Researcher: The target is a GNAT family protein, with this sequence: MLVNTKIEDLDQIIAMETHSDNSAFVFPNSREEHLDLISNNDINHFVLKEANGSLIGYVILAGLTNANKSIELRRIVISKKGKGYGRKTLKKIKDYCFSELQCHRLWLDVLEVNERARYLYQTEGFKEEGILRDSIFKDGEYQNLIIMSMLESEYRNQKK

The starting minibinder is: SREELLARALALVKDGIEDFIEENGNEGEFEFEFKFDDDSLTLYSKIKKKGDDEWKRVKLRIRQ

This is the structural model for those sequences.
């Protein structure tokens, strides 16, 4: 269940970034950076909770005020791997962005080397649309980012 | 190595099929193609849920 992040969630969120299987592909935010995001009206900052209330991930959406109705999935972190939570959360994000927010375009970037995430996104209907060459310096080398997106019409076709 | 590339591709396929079964619980059709190049493997994945008219197609290149 996605719920608005509260300030008291931040300690667990920061801890999550160091223990996630995706930690090699995620640039951590400081506590101050998270606080700025929570107070920004262009940003949705959500936590993912299990039915028992346990915090198991978080999500950042950006571009809520974008005049072109283009929303970025800026961050998705799941602390419990191998239980399909990544795919389930992505489906909830698609439903939220396209049905509730009525965006036209949902997009993200992902490290080229993150083949697990790229496969997940593609099987959920995202299309690769470009490469940002040497856009990230990480682990002692420059790496590429892949831009992926989904359009409203494509989302609607999946729902049929 | 080619063996390492294949192992990585098979792990993706396995994860994808397991997610499909957990989510749908139903019969589906899966087709996978693996194409080796000098230092890469391209995975072509096609998945069709029972009752759907069209295949979902995915192409992913995996590099050493």

Modeller: All structures and binding effects here are model predictions, so experiments might show something different.

Researcher: What do p.Gly16Tyr and p.Val58Ala do for the binder?

Modeller: The variant ranks far higher and becomes the parent sequence. In helix 1, Gly16 only grazes target Arg87 and Tyr119, whereas tyrosine rests against both and Thr123. In strand 3, Ala58 gives up target Tyr119 but keeps Gln122 and Thr123, and binder Ile62 now meets target Glu115. The ring probably fills space that glycine leaves empty, though neither edit is tested alone.

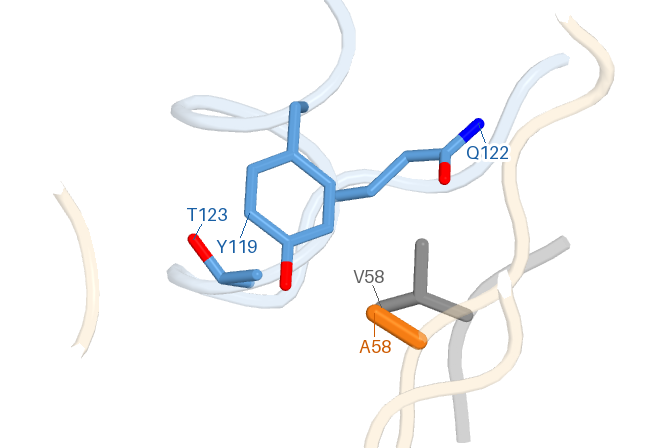
Edit p.Val58Ala, old side chain gray and new orange, with target Tyr119, Gln122 and Thr123 in blue. Throughout, dashed lines are the polar contacts of just the one model drawn; the discussion ignores those that don't recur across predictions.

Researcher: What about p.Glu22Asp with p.Lys59Ala?

Modeller: This scores far below the parent sequence, with no reliable placement of the binder. In the parent, Glu22 forms a salt bridge with target Lys88, which the shorter aspartate may struggle to reach. Lys59 has a backbone hydrogen bond to target Gln122, which alanine could in principle keep.

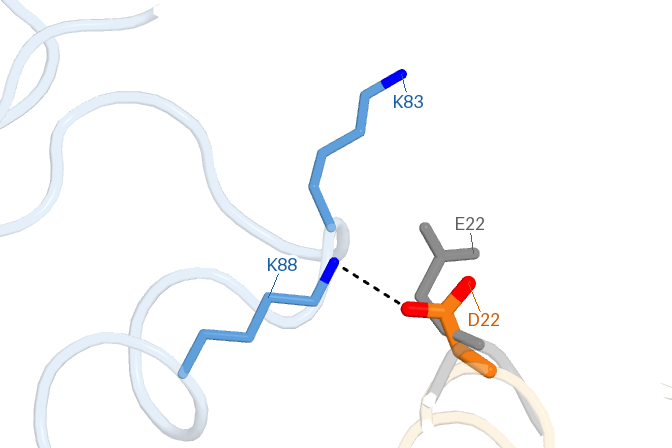
Edit p.Glu22Asp with target Lys83 and Lys88.

Researcher: And p.Tyr16His with p.Glu23Trp?

Modeller: Predicted affinity falls sharply, and the binding mode is uncertain. Histidine may cover target Arg87, Tyr119 and Thr123 less fully than tyrosine, while tryptophan cannot reproduce the salt bridge from Glu23 to target Lys91.

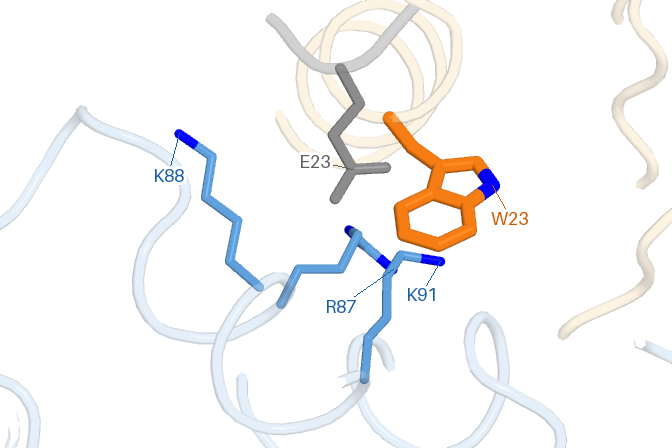
Edit p.Glu23Trp overlaid on the parent's pose, with target Arg87, Lys88 and Lys91.

Researcher: How do p.Ser45Leu and p.Arg57Asn fare?

Modeller: They rank far lower, without a dependable model of the complex. Ser45, in strand 2, hydrogen-bonds to target Tyr119, and leucine removes that hydroxyl while adding bulk. Arg57 only brushes target Gln122, so the serine seems the likelier loss.

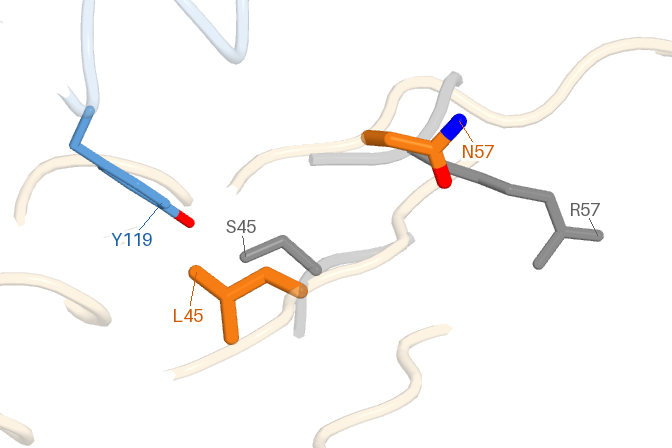
Edits p.Ser45Leu and p.Arg57Asn overlaid on the parent's pose, with target Tyr119.

Researcher: What happens with p.Tyr16Glu and p.Ala58Val?

Modeller: The pair is expected to reduce affinity greatly. Glu16 hydrogen-bonds to target Tyr119 but loses Arg87 and Thr123, and binder Glu23 stops packing against target Lys91. Val58 regains target Tyr119, apparently too little to replace the ring's broad coverage.

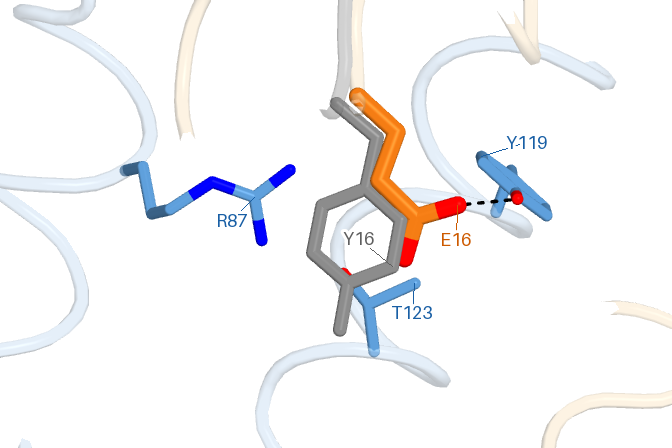
Edit p.Tyr16Glu with target Arg87, Tyr119 and Thr123.

Researcher: And p.Lys35Glu with p.Lys59Ser?

Modeller: Predicted affinity decreases markedly. Position 35, in strand 1, has no stable target contact either way, and Ser59 keeps the backbone bond to target Gln122. Binder Arg63 gains target Glu112 and Glu115, while binder Lys56 approaches target Lys91. Those lysines may repel, but the contacts don't clearly explain the drop.

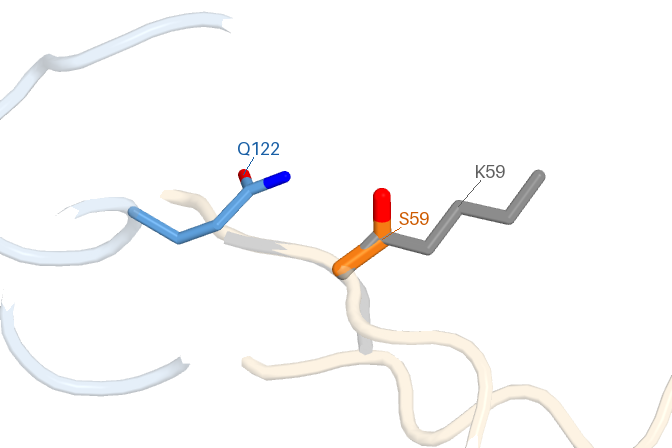
Edit p.Lys59Ser with target Gln122.

Researcher: What comes of p.Leu12Lys and p.Ile62Arg?

Modeller: The variant ranks far lower, and its position on the target is unresolved. In the parent, Leu12 lies against target Glu115, Arg116 and Tyr119, and Ile62 against Glu115. Long, charged side chains probably suit this packing poorly, and target Arg116 could repel Lys12.

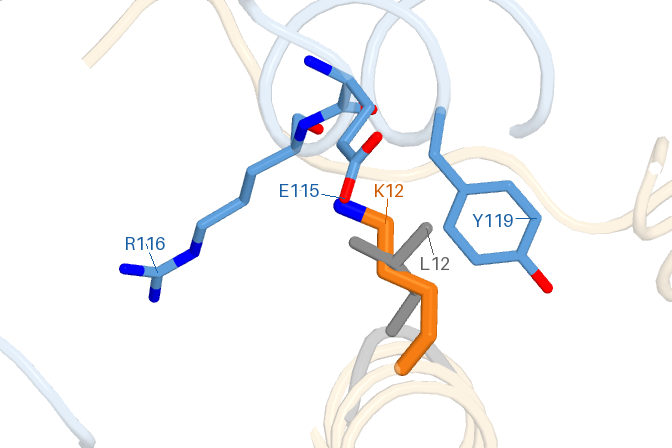
Edit p.Leu12Lys overlaid on the parent's pose, with target Glu115, Arg116 and Tyr119.

Researcher: What about p.Ile62Leu with p.Arg63Lys?

Modeller: It scores far below the parent sequence. Leu62 still touches target Glu115, and Lys63 gains a salt bridge to target Glu112 and a backbone hydrogen bond to Glu115. However, binder Ser45 loses its packing against target Tyr119, which may matter more than these additions.

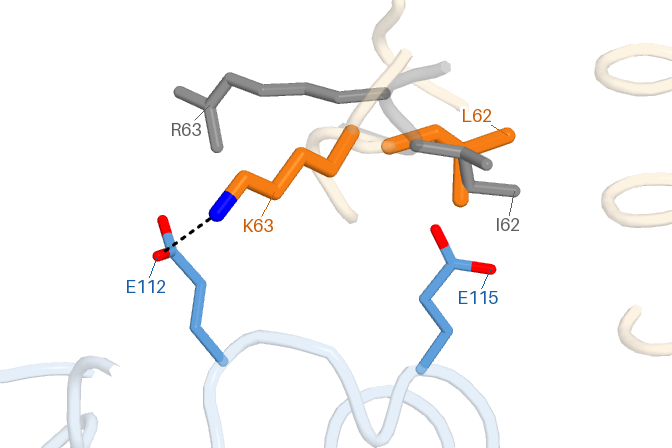
Edits p.Arg63Lys and p.Ile62Leu with target Glu112 and Glu115.

Researcher: And p.Val13Ala with p.Leu60Phe?

Modeller: Predicted affinity falls steeply. Position 13 only skims target Tyr119 either way, and Phe60 keeps leucine's target partners, Glu115, Arg118, Tyr119 and Gln122. But binder Leu12, Ser45 and Ala58 lose packing against target Arg116, Tyr119 and Gln122 respectively, suggesting that the larger ring unsettles the surrounding fit.

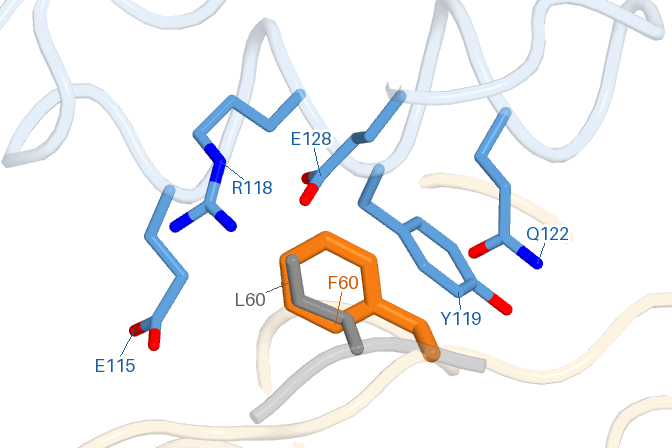
Edit p.Leu60Phe with target Glu115, Arg118, Tyr119 and Gln122.

Researcher: How do p.Glu18Lys and p.Ser45Asp compare?

Modeller: They rank much lower. Lys18 gains a hydrogen bond to the backbone of target Gly82, and Asp45 keeps serine's contacts with target Tyr119, but binder Ile62 loses target Glu115. Partly burying aspartate's charge may be costly even with the hydrogen bond intact.

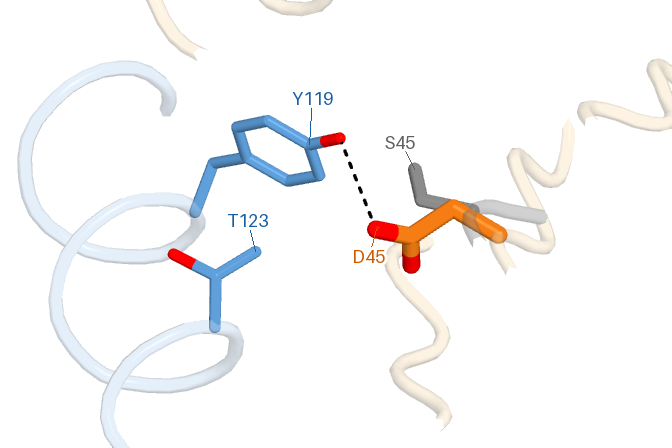
Edit p.Ser45Asp with target Tyr119 and Thr123.

Researcher: What do p.Glu22Leu and p.Glu23Leu do?

Modeller: They are expected to reduce affinity substantially, and no trustworthy pose emerges. The glutamates pair with target Lys88 and Lys91, and uncharged leucines probably complement that basic patch poorly.

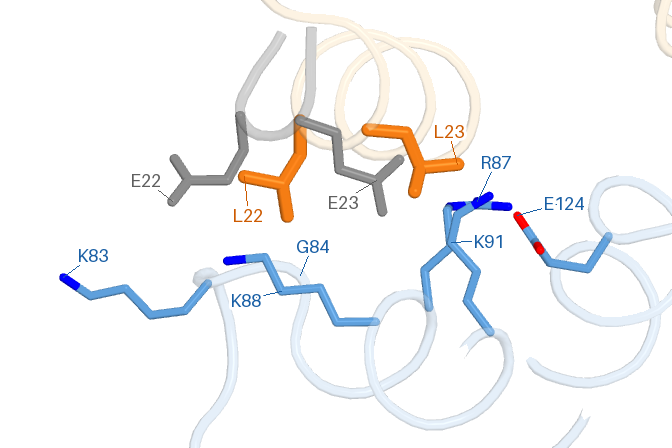
Edits p.Glu22Leu and p.Glu23Leu overlaid on the parent's pose, with target Arg87, Lys88 and Lys91.

Researcher: And p.Lys59Thr with p.Leu60Ala?

Modeller: Predicted affinity decreases greatly. Ala60 retains target Tyr119 but loses Glu115, Arg118 and Gln122. Thr59 lacks the backbone bond to target Gln122, and binder Ala58 loses target Thr123. Strand 3 may need leucine's bulk to stay seated.

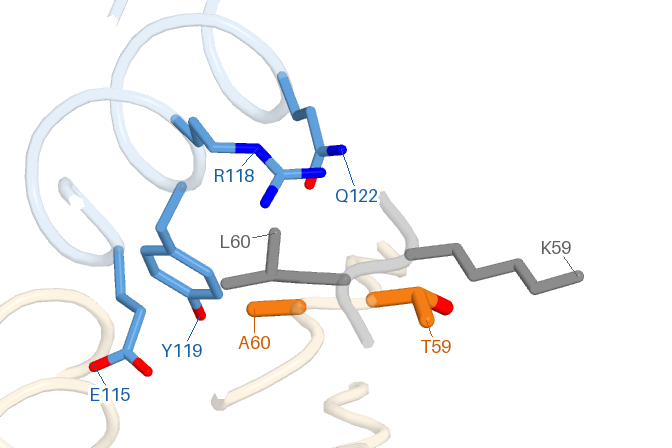
Edits p.Leu60Ala and p.Lys59Thr with target Glu115, Arg118, Tyr119 and Gln122.

Researcher: What about p.Asp15Glu with p.Lys56Leu?

Modeller: The pair is expected to enhance affinity, and both edits join the parent sequence. Glu15 keeps the salt bridge to target Arg116 and now also lies against it, plausibly through its extra methylene. Leu56 settles on target Thr123, where lysine had no lasting contact, while binder Ala58 releases that threonine. Either edit could carry the gain.

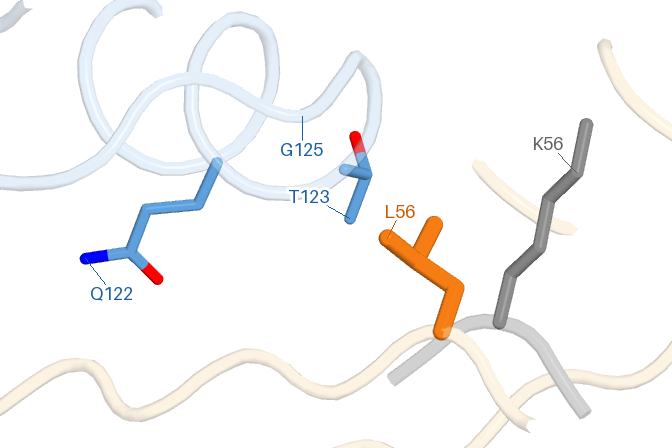
Edit p.Lys56Leu with target Gln122, Thr123 and Gly125.

Researcher: How do p.Leu12Ser and p.Glu23Leu fare?

Modeller: They score far below the new parent sequence, with the binder's placement in doubt. Serine is probably too small and polar to replace leucine against target Glu115, Arg116 and Tyr119, and Leu23 removes the negative charge beside target Lys91.

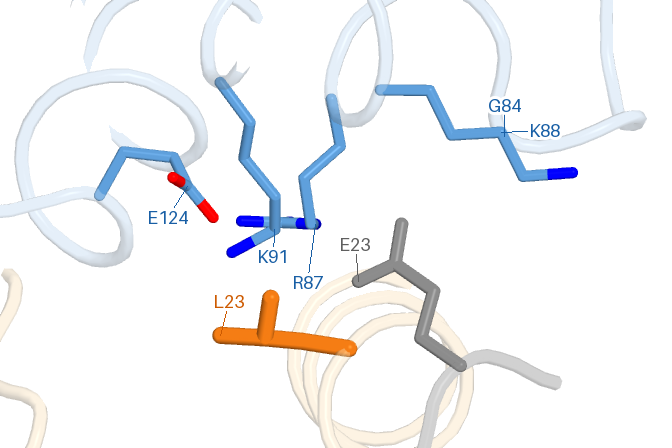
Edit p.Glu23Leu overlaid on the parent's pose, with target Arg87, Lys88 and Lys91.

Researcher: And p.Gly28Ser with p.Lys48Arg?

Modeller: This variant ranks far lower and yields no convincing complex. Neither Gly28 in strand 1 nor Lys48 in strand 2 consistently touches the target, so contacts don't explain it. An effect on the binder's fold is possible.

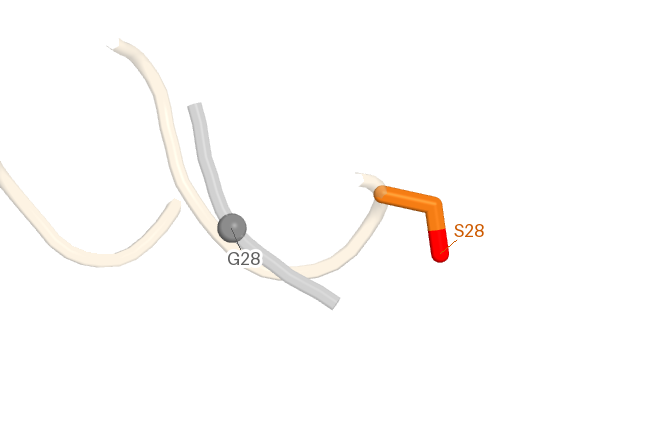
Edit p.Gly28Ser overlaid on the parent's pose, with no target residue close enough to draw.

Researcher: What happens with p.Glu3Ala and p.Ile62Leu?

Modeller: Predicted affinity is essentially unchanged, and the parent sequence stays. Position 3, in helix 1, makes no stable target contact, and Leu62 meets target Glu115 as isoleucine does. This hints that p.Arg63Lys drives the earlier drop involving Leu62, although the parent differs.

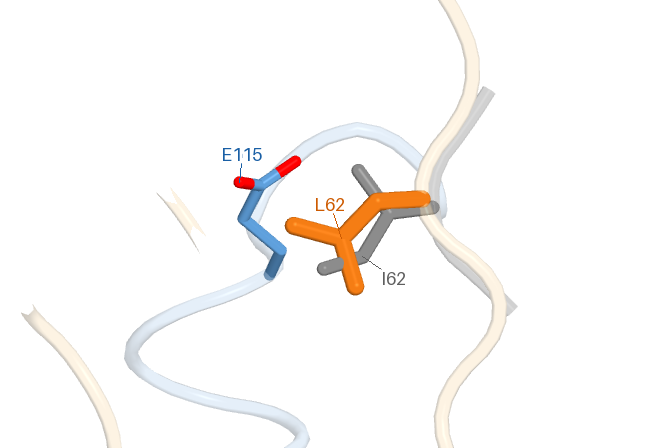
Edit p.Ile62Leu with target Glu115.

Researcher: And p.Ser45Val with p.Asp53Ile?

Modeller: Predicted affinity falls sharply, leaving the bound arrangement uncertain. Asp53, in a loop, scarcely reaches target Lys160, whereas valine removes serine's hydrogen bond to target Tyr119. Together with the leucine and aspartate variants, this suggests that position 45 needs a small, neutral hydroxyl side chain, though each carries a second edit.

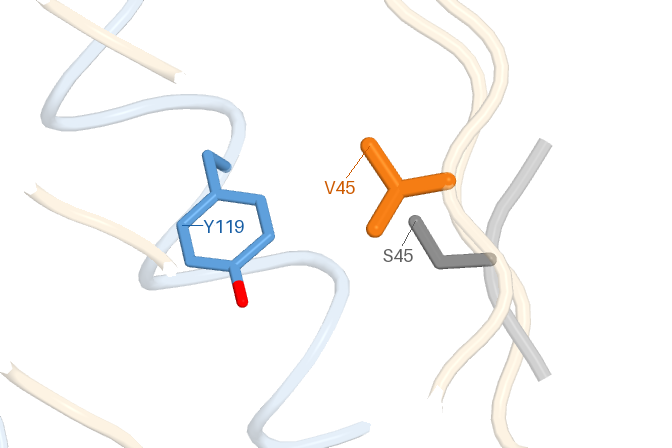
Edit p.Ser45Val overlaid on the parent's pose, with target Tyr119.

Researcher: Which design ranks highest overall?

Modeller: The one carrying p.Asp15Glu, p.Gly16Tyr, p.Lys56Leu and p.Val58Ala, which scores far above the start and has a confidently predicted interface: SREELLARALALVKEYIEDFIEENGNEGEFEFEFKFDDDSLTLYSKIKKKGDDEWLRAKLRIRQ

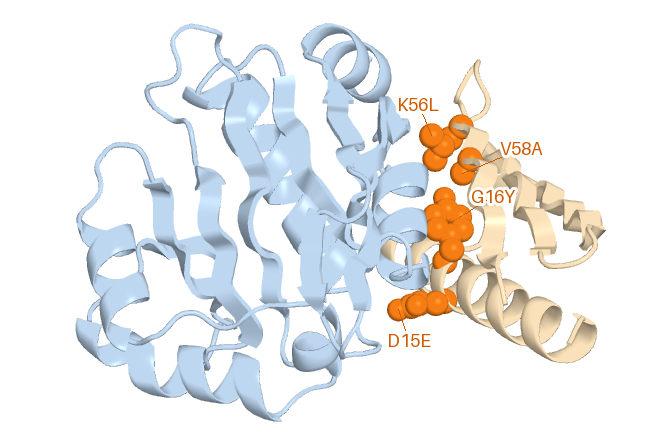
The final complex, target pale blue and binder pale orange, with side chains that differ from the start as orange spheres.

Researcher: What does this target want from a binder?

Modeller: The predictions favor surrounding target Tyr119 with binder Leu12, Leu43 and Leu60, a broad tyrosine ring at 16 and a hydrogen-bonding serine at 45. Along strand 3, they favor aliphatic side chains at 56, 58 and 62 against target Thr123, Gln122 and Glu115 respectively, plus the backbone bond from Lys59 to target Gln122. Helix 1 supplies complementary charges: Arg8 for target Glu115, and acids at 15, 19, 22 and 23 for target Arg116, Arg87, Lys88 and Lys91.

Because the edits come in pairs, individual preferences remain inferences. The predictions argue against polar replacements for binder Leu12, resizing Leu60, replacing Tyr16, adding bulk or charge at 45, and stripping the acids from 22 and 23.